User: How can a small protein hold on to a site where exposed hydrophobic side chains lie among arginines and polar backbone? The target is SsuB, a bacterial ATP-binding protein for aliphatic sulfonate import, and the binder is a 71-residue minibinder.

Target sequence: MNARLDMTGAGGMGGMGGITPTEAVFASIEDVSKIYPPRGKNGETVALEAVSCAFDAGQLVSLLGPSGCGKTTLLRIVAGLTKSTTGVVKIHGKAISGPQRDFGFVFQSANLMPWRNVLANVMFPMEILGKADKAAKTRAHELLTLVGLDAFTSARPHELSGGMQQRVALCRALIHAPRLLLMDEPFGALDDFTRMEMHDLLLSVREHTRAAVMFVTHSISEAVYLSDEVLVFSKRPAKIAERITIDFPYPRSQELRFTPKFTAYEHQASTALGVVK

Starting binder: MSEDGLFGLTKSELRKALKKLLKKSKDPQEKKMLRDALKKLDKVKKMRDPNIGKIIFENVFGEKVELPFDQ

A model of the two together, with the target as the first chain:
């Protein structure tokens, strides 16, 4: 039975505030370190140092830290794309050794197949699984409607804006009904207005699909707006400097950004990052 | 770890899926991608081999797997 570090108590699972839920823990990262061997004149690089955390099913947890701090390395270890040097990642108590069926992935580049239209891009994982039947196509249309692309099913990727391409990638990541959605700065290439629209879309998609979300970002406002919990990472070697529980009710709106409570969370995150005092 | 691979498919099941897609594909770029994935899959000794994940992510999702992913 694996328990979270610093999470002890009885009863509740919200906020992760000192309670160790035995049956609610969905994912655990246990003493994970990552060391890259020396390269050129650089000595070995310690990207992650004994990182431990856990999160519950259906939660959105952001990894917030400076560029190059190791957040992406941790996400890739959780994804099974990179092996940790020490430690283990468990999903439902089972150690992972590679990408899992329960994962959906959204990266900064949408990586759509340019020879496929929107619907065919979304359906591709189901074709691999041998489950590209009528039910899967119905689900693809439902997801595309959810993200506002129901009129674009026959469009080619080059006919879409960057924000629209990311919406297609999100649908593709969700078509096989994953329980964990892994997102690596997924909106970093978008303008401010489009990014705000994608934030609201992600929250709506999360509510609809109930997937847990692990969201890597260096944007403080993005982390505070989207998350149930923000894990603030130090500079390399990355450690968890602070854990911030975000107590905003759902549904959230962009008006939150202008509230004293939102500003207080941003200040707490900024202090933990060492960019303010 | 069991014989679970990407999306819970065995090596044989994944090969069959890729061959079916190759047969259906009308696009030269997709055919090239699928043929390359099949060649790489044939070199995998075990389904748990980390190279299975790399083959799928590089050839299906377009995302490069970072080095060093060697176990």
């Amino acid at each position: 039975m694996n328990a979270r570090l610093d999470m002890t108590g009885a009863g509740g699972m919200g906020g992760m505030g000192g309670i160790t839920p035995t049956e609610a823990v969905f994912a655990s990262i246990e003493d994970v370190s990552k060391i890259y061997p020396p390269r050129g004149k650089n000595g070995e690089t310690v990207a992650l140092e004994a990182v431990s955390c856990a999160f519950d099913a259906g939660q959105l947890v952001s990894l917030l830290g400076p560029s190059g701090c190791g957040k992406t390395t941790l996400l890739r270890i959780v994804a099974g794309l990179t092996k940790s040097t020490t430690g283990v990642v468990k999903i439902h108590g089972k150690a992972i050794s590679g990408p899992q069926r329960d994962f959906g992935f959204v990266f900064q580049s949408a990586n759509l197949m340019p020879w496929r239209n929107v619907l065919a891009n979304v359906m591709f994982p189901m074709e691999i699984l041998g489950k590209a039947d009528k039910a899967a196509k119905t689900r693809a249309h439902e997801l595309l409607t959810l993200v506002g692309l129901d009129a674009f099913t026959s469009a080619r990727p080059h006919e879409l804006s960057g924000g629209m391409q990311q919406r297609v990638a999100l649908c593709r990541a969700l078509i096989h009904a994953p329980r964990l959605l892994l997102m690596d700065e997924p909106f970093g290439a978008l303008d401010d207005f489009t990014r705000m629209e994608m934030h609201d879309l992600l929250l709506s998609v999360r509510e609809h699909t109930r997937a847990a979300v692990m969201f890597v970002t260096h944007s403080i406002s993005e982390a505070v707006y989207l998350s149930d919990e923000v894990l603030v990472f130090s500079k390399r070697p990355a450690k968890i400097a602070e854990r911030i529980t975000i107590d905003f009710p759902y549904p959230r709106s962009q008006e939150l950004r202008f509230t004293p409570k939102f500003t207080a969370y941003e200040h707490q995150a900024s202090t933990a990052l060492g960019v303010v005092k | 770890m069991s014989e679970d691979g990407l999306f819970g498919l065995t090596k044989s099941e994944l090969r069959k899926a890729l061959k079916k897609l190759l047969k259906k594909s009308k696009d030269p770029q997709e055919k090239k991608m699928l043929r390359d994935a099949l060649k790489k899959l044939d070199k995998v000794k075990k389904m748990r081999d980390p190279n299975i994940g790399k083959i799928i992510f590089e050839n299906v999702f377009g995302e490069k797997v970072e080095l060093p992913f060697d176990q």

Expert: It has to cover the greasy surface while leaving polar groups with partners or access to water. All structures and binding effects here are computed, and none has been tested experimentally.

User: With the starting design as the baseline, assess whether E30D damages binding.

Expert: It does; predicted binding suffers. Glu30, in the binder's second helix, packs against and hydrogen-bonds to target Trp115 and forms a salt bridge with Arg116. The mutant has no reliable docked position. Aspartate keeps the charge but is one methylene shorter, so reach probably matters.

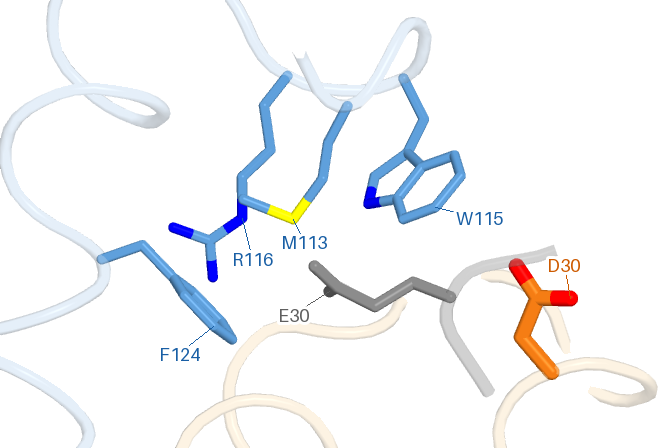
E30D overlaid on the baseline pose near target Trp115 and Arg116, with the old side chain gray, the new one orange and target residues blue. Dashes in these pictures mark polar contacts in a single prediction; some don't hold up in repeat predictions, and the text doesn't count them.

User: Does L14F/L21R/G62N help or hurt?

Expert: It hurts in the prediction. In the first helix, Leu14 grazes target Ile128 and Leu21 rests on Phe124, Glu127 and Ile128, while loop residue Gly62 brushes Asn111. The mutant cannot be placed with confidence. Arginine may suit that largely hydrophobic patch poorly, but any of the mutations could be responsible.

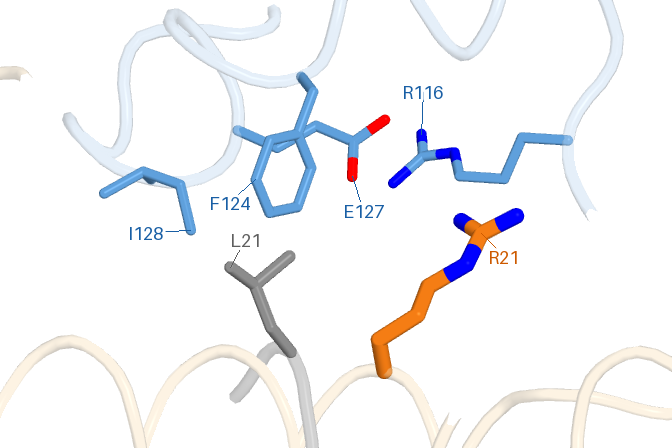
L21R beside target Phe124, Glu127 and Ile128.

User: How would K64S change the binder's engagement with the target?

Expert: It strengthens predicted engagement and becomes the baseline. Lys64, in the loop after the third helix, makes a backbone hydrogen bond to target Arg76. With serine the binder shifts, and this position only skims Asn111. Those contacts don't explain the gain, though removing a positive charge near an arginine might contribute.

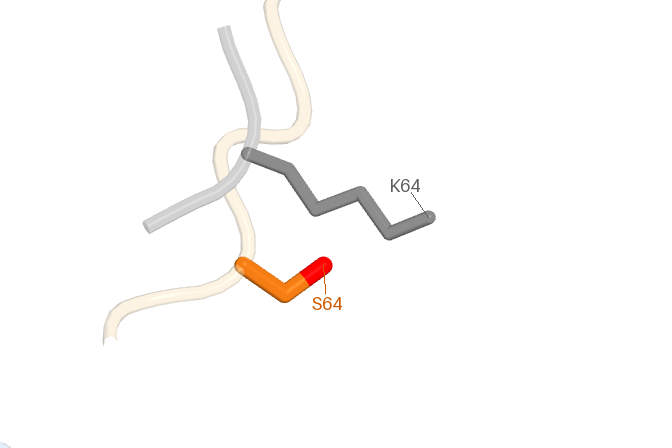
K64S, with no target residue close enough to draw.

User: Assess whether L6M/L21M/P68R damages binding.

Expert: It does; modeled binding is weaker. Leu6, in the binder's opening loop, lightly touches target Pro99 and Arg101, Leu21 sits against Phe124, Glu127 and Ile128, and Pro68 in the tail has no lasting contact. The mutant's placement is uncertain. Trading leucines and a proline for more flexible residues may loosen the fit.

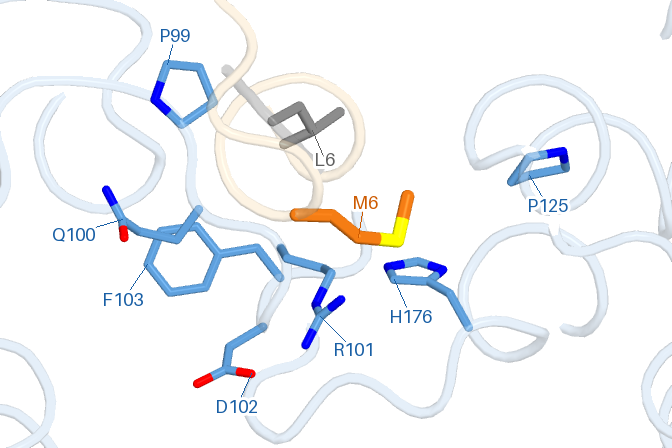
L6M overlaid on the baseline pose near target Pro99, Gln100 and Arg101.

User: Does L18M/L21M/F61Y help or hurt?

Expert: It hurts predicted binding badly. Binder Leu18 just reaches target Ile128, Leu21 lies on the same patch, and Phe61, in the third helix, grazes Asn111 and Arg172. No dependable pose emerges. Every mutant that replaces Leu21 so far fares worse, but none changes it alone.

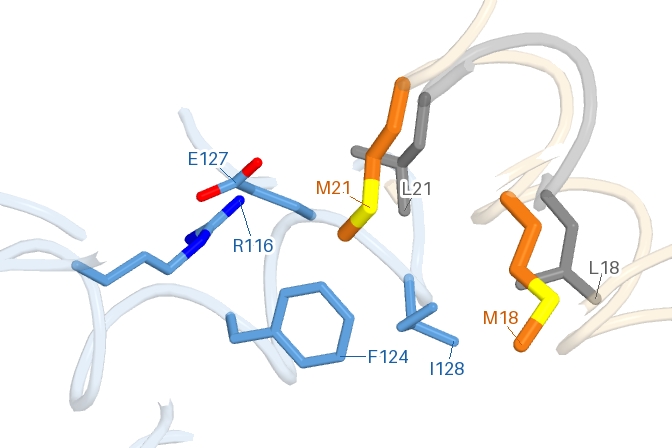
L21M and L18M overlaid on the baseline pose near target Phe124, Glu127 and Ile128.

User: How would E3K change engagement?

Expert: It leaves predicted engagement about the same, so Glu3 stays. Neither side chain at this spot in the opening loop holds a contact with the target, which probably explains why reversing the charge matters so little.

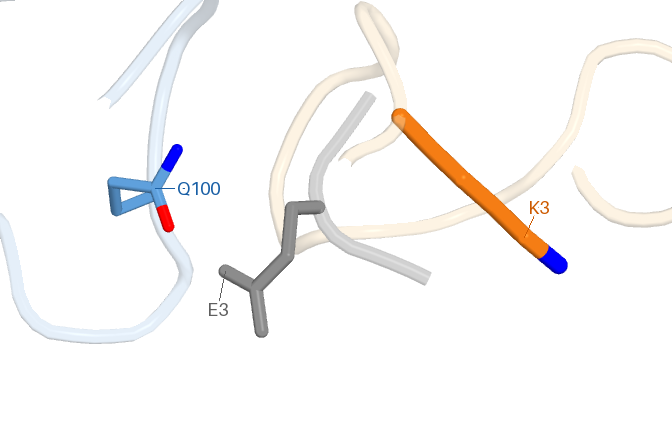
E3K near target Gln100.

User: Assess whether V60I damages binding.

Expert: It doesn't; predicted binding improves, and Ile60 joins the baseline. Val60, in the third helix, only brushes target Phe124, whereas isoleucine packs against it. The extra carbon plausibly fills a hydrophobic gap. The binder's tail also gains contacts: Val65 makes a backbone hydrogen bond to target Arg76, Leu67 meets Thr72, and Phe69 meets Ala47.

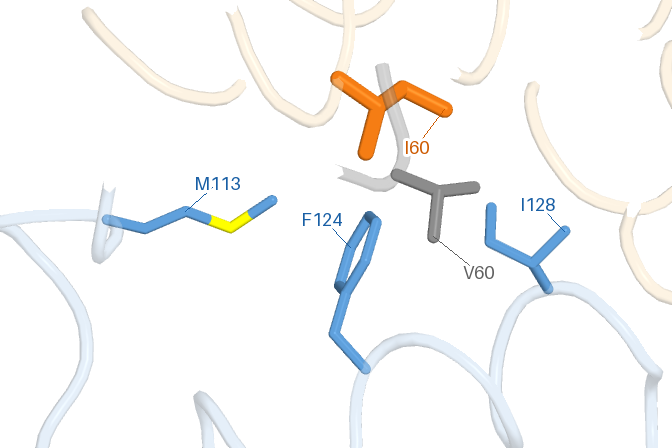
V60I near target Met113, Phe124 and Ile128, with the old binder overlaid on the new pose.

User: Does F61Y by itself help or hurt?

Expert: It helps in the prediction and is carried forward. In this baseline, Phe61 packs against target Phe107 and Arg172 and makes a backbone hydrogen bond to Asn111. Tyrosine keeps the Phe107 and Asn111 contacts, packs on Phe105, and hydrogen-bonds to the Phe105 backbone. Its hydroxyl seems to satisfy a polar group amid aromatic rings.

Binder Met33 also gains target Met113 and Phe124, and Lys54 gains Leu81, while Leu67 leaves Thr72. The earlier loss with L18M/L21M/F61Y may therefore reflect the methionines or the different baseline.

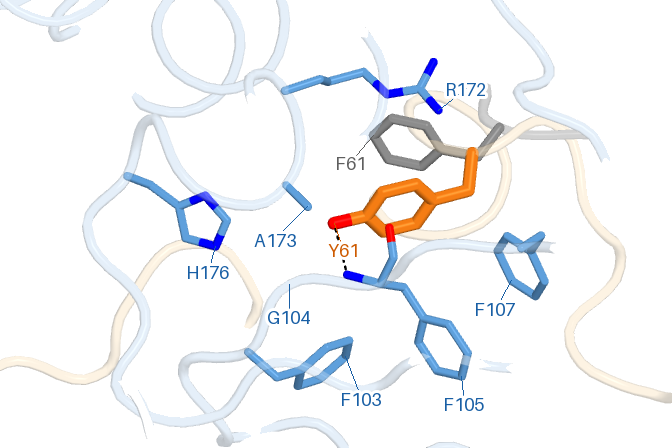
F61Y among target Phe105, Phe107 and Arg172.

User: How would I56V change engagement?

Expert: It greatly weakens predicted engagement. Ile56, in the third helix, leans on target Ile128, and valine loses that contact. A new salt bridge from binder Glu63 to target Arg76 does not compensate. As at position 60, isoleucine's extra reach appears valuable.

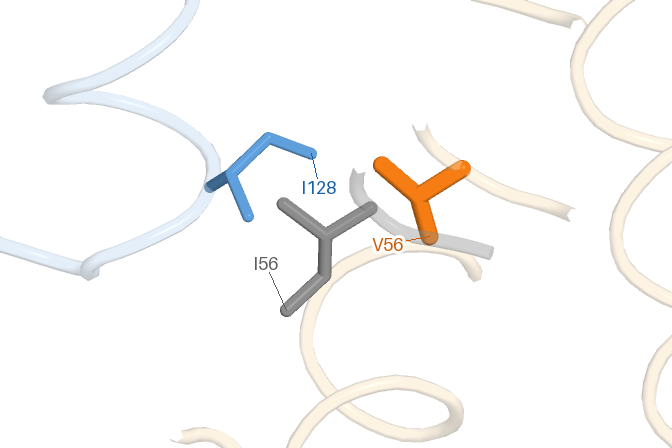
I56V beside target Ile128.

User: Assess whether E63G damages binding.

Expert: It does; modeled binding suffers severely. Glu63, just past the third helix, lies against target Phe107 and hydrogen-bonds to Asn111, and glycine does neither. Binder Leu9, Ala17 and Ile60 also lose their packing on target Leu129, Ile128 and Arg172, respectively. The glutamate may help seat the whole binder, and glycine may also loosen the loop.

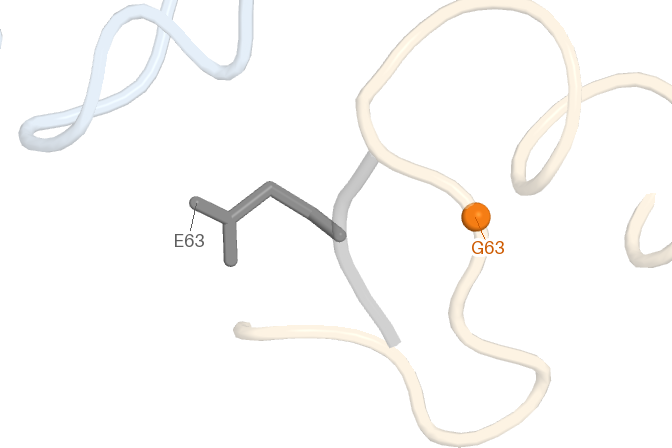
E63G, with the old binder overlaid on the new pose and no target residue close enough to draw.

User: Does F69Y help or hurt?

Expert: It hurts considerably in the prediction. Phe69, in the tail, has no persistent contact in this baseline. Tyrosine packs against target Tyr36, Arg39 and Thr45 and hydrogen-bonds to Arg39. Meanwhile binder Met33 loses target Met113 and Phe124, and Lys54 loses Leu81. The new peripheral hold may come at the expense of the central fit.

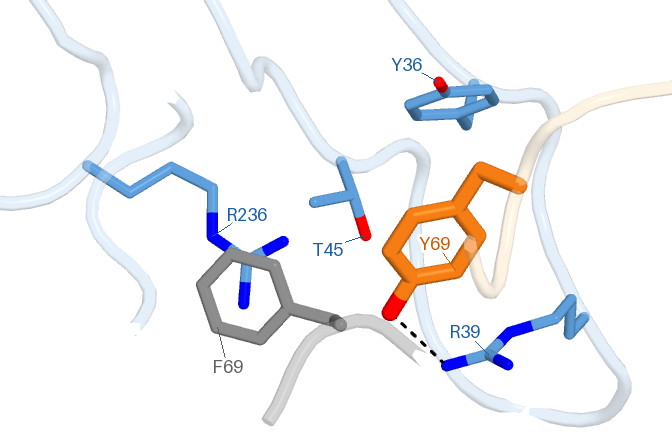
F69Y near target Tyr36, Arg39 and Thr45, with the old binder overlaid on the new pose.

User: How would D4S change engagement?

Expert: It sharply weakens predicted engagement. Asp4, in the opening loop, has no stable target contact, and serine merely skims Arg101, yet the binder repositions. Its Phe7 gains target Phe105 and Tyr61 gains Arg172, but Lys54 loses Leu81, and Ile60 loses Pro125 and Arg172. The contacts at position 4 don't explain this shift; aspartate may help shape the loop.

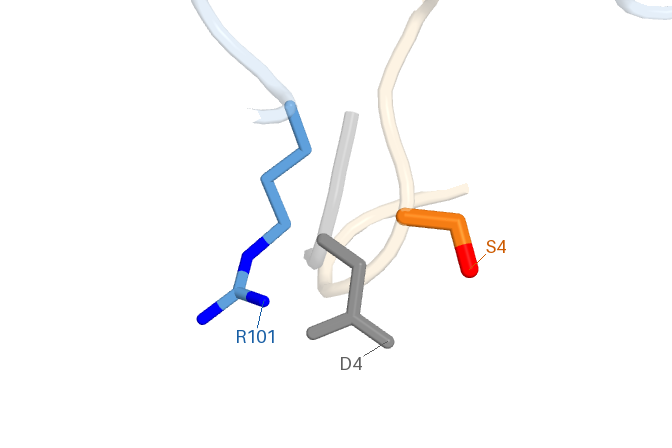
D4S near target Arg101.

User: Assess whether L9F/Y61F/F69M damages binding.

Expert: It does; predicted binding falls steeply. Leu9, in the opening loop, nestles against target Ile128 and Leu129, Tyr61 hydrogen-bonds to the Phe105 backbone, and Phe69 has no steady partner. The mutant finds no convincing pose. Losing the tyrosine hydroxyl probably contributes, given F61Y alone, but a bulkier residue at position 9 or the altered tail could too.

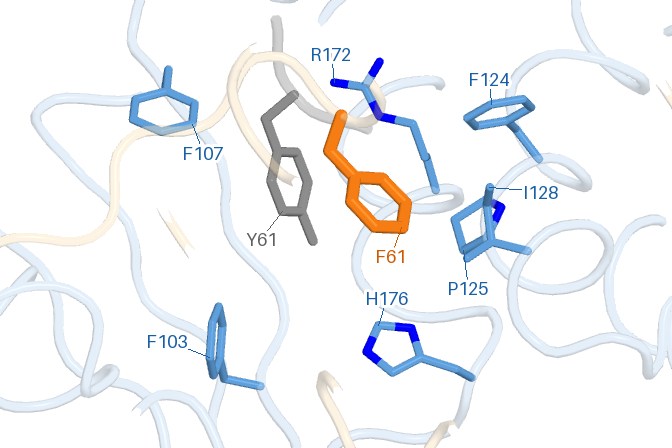
Y61F overlaid on the baseline pose near target Phe103, Phe107 and Arg172.

User: Does Q29K/N59L/S64P help or hurt?

Expert: It helps in the prediction and becomes the baseline. In the second helix, Lys29 packs against target Trp115 as Gln29 does. In the third, Asn59 grazes Met113 and Phe124, while Leu59 grazes Phe124 and Ile128. Pro64 keeps the backbone hydrogen bond to Arg76 that Ser64 makes in the preceding baseline. Binder Leu21 loses target Phe124 and Ile128.

These contacts offer no clear explanation. Leucine may suit its hydrophobic neighbors and proline may stiffen the loop, but no single mutation can take the credit.

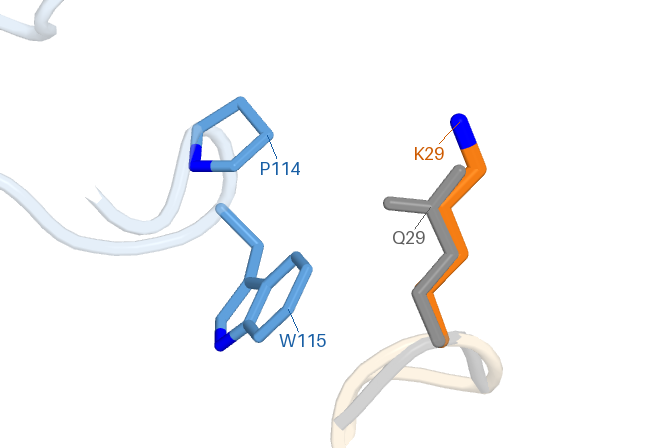
Q29K beside target Pro114 and Trp115.

User: Which design comes out best?

Expert: This one, carrying Q29K/N59L/V60I/F61Y/K64P relative to the start. It is predicted to bind far better, with a confidently modeled interface.

Final binder: MSEDGLFGLTKSELRKALKKLLKKSKDPKEKKMLRDALKKLDKVKKMRDPNIGKIIFELIYGEPVELPFDQ

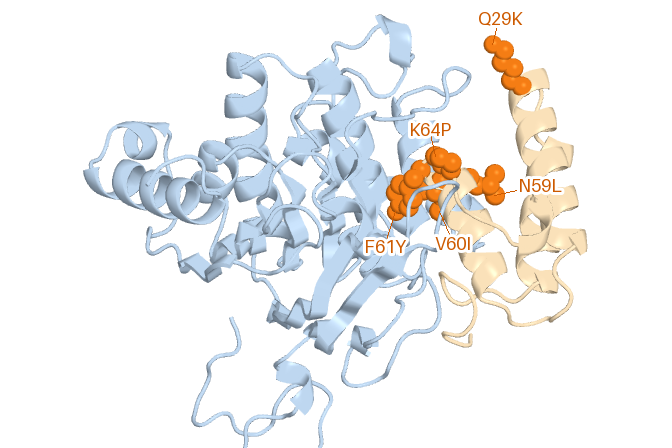
The final complex, with the target pale blue, the binder pale orange and side chains that differ from the start as orange spheres.

User: What does this target want from a binder?

Expert: The predictions favor hydrophobic coverage of target Phe124, Pro125, Ile128 and Leu129, supplied by binder Phe7, Leu9, Ala17, Met33, Ile56 and Ile60. Isoleucine outperforms valine at both 56 and 60. Target Phe105 and Phe107 take aromatic partners, Phe57 and Tyr61, with the tyrosine also bonding to exposed backbone.

Among the polar contacts, the predictions favor glutamate at binder position 30 for target Trp115 and Arg116, and at 63 for Asn111 and packing on Phe107. At 64, serine beats lysine, and proline is compatible with the backbone bond to Arg76.

They argue against shortening the side chains at 30, 56 or 63, putting serine in place of Asp4, and adding tail contacts, as Tyr69 does, while central packing is lost. Replacing Leu21 also looks risky, though that evidence comes only from combined mutations.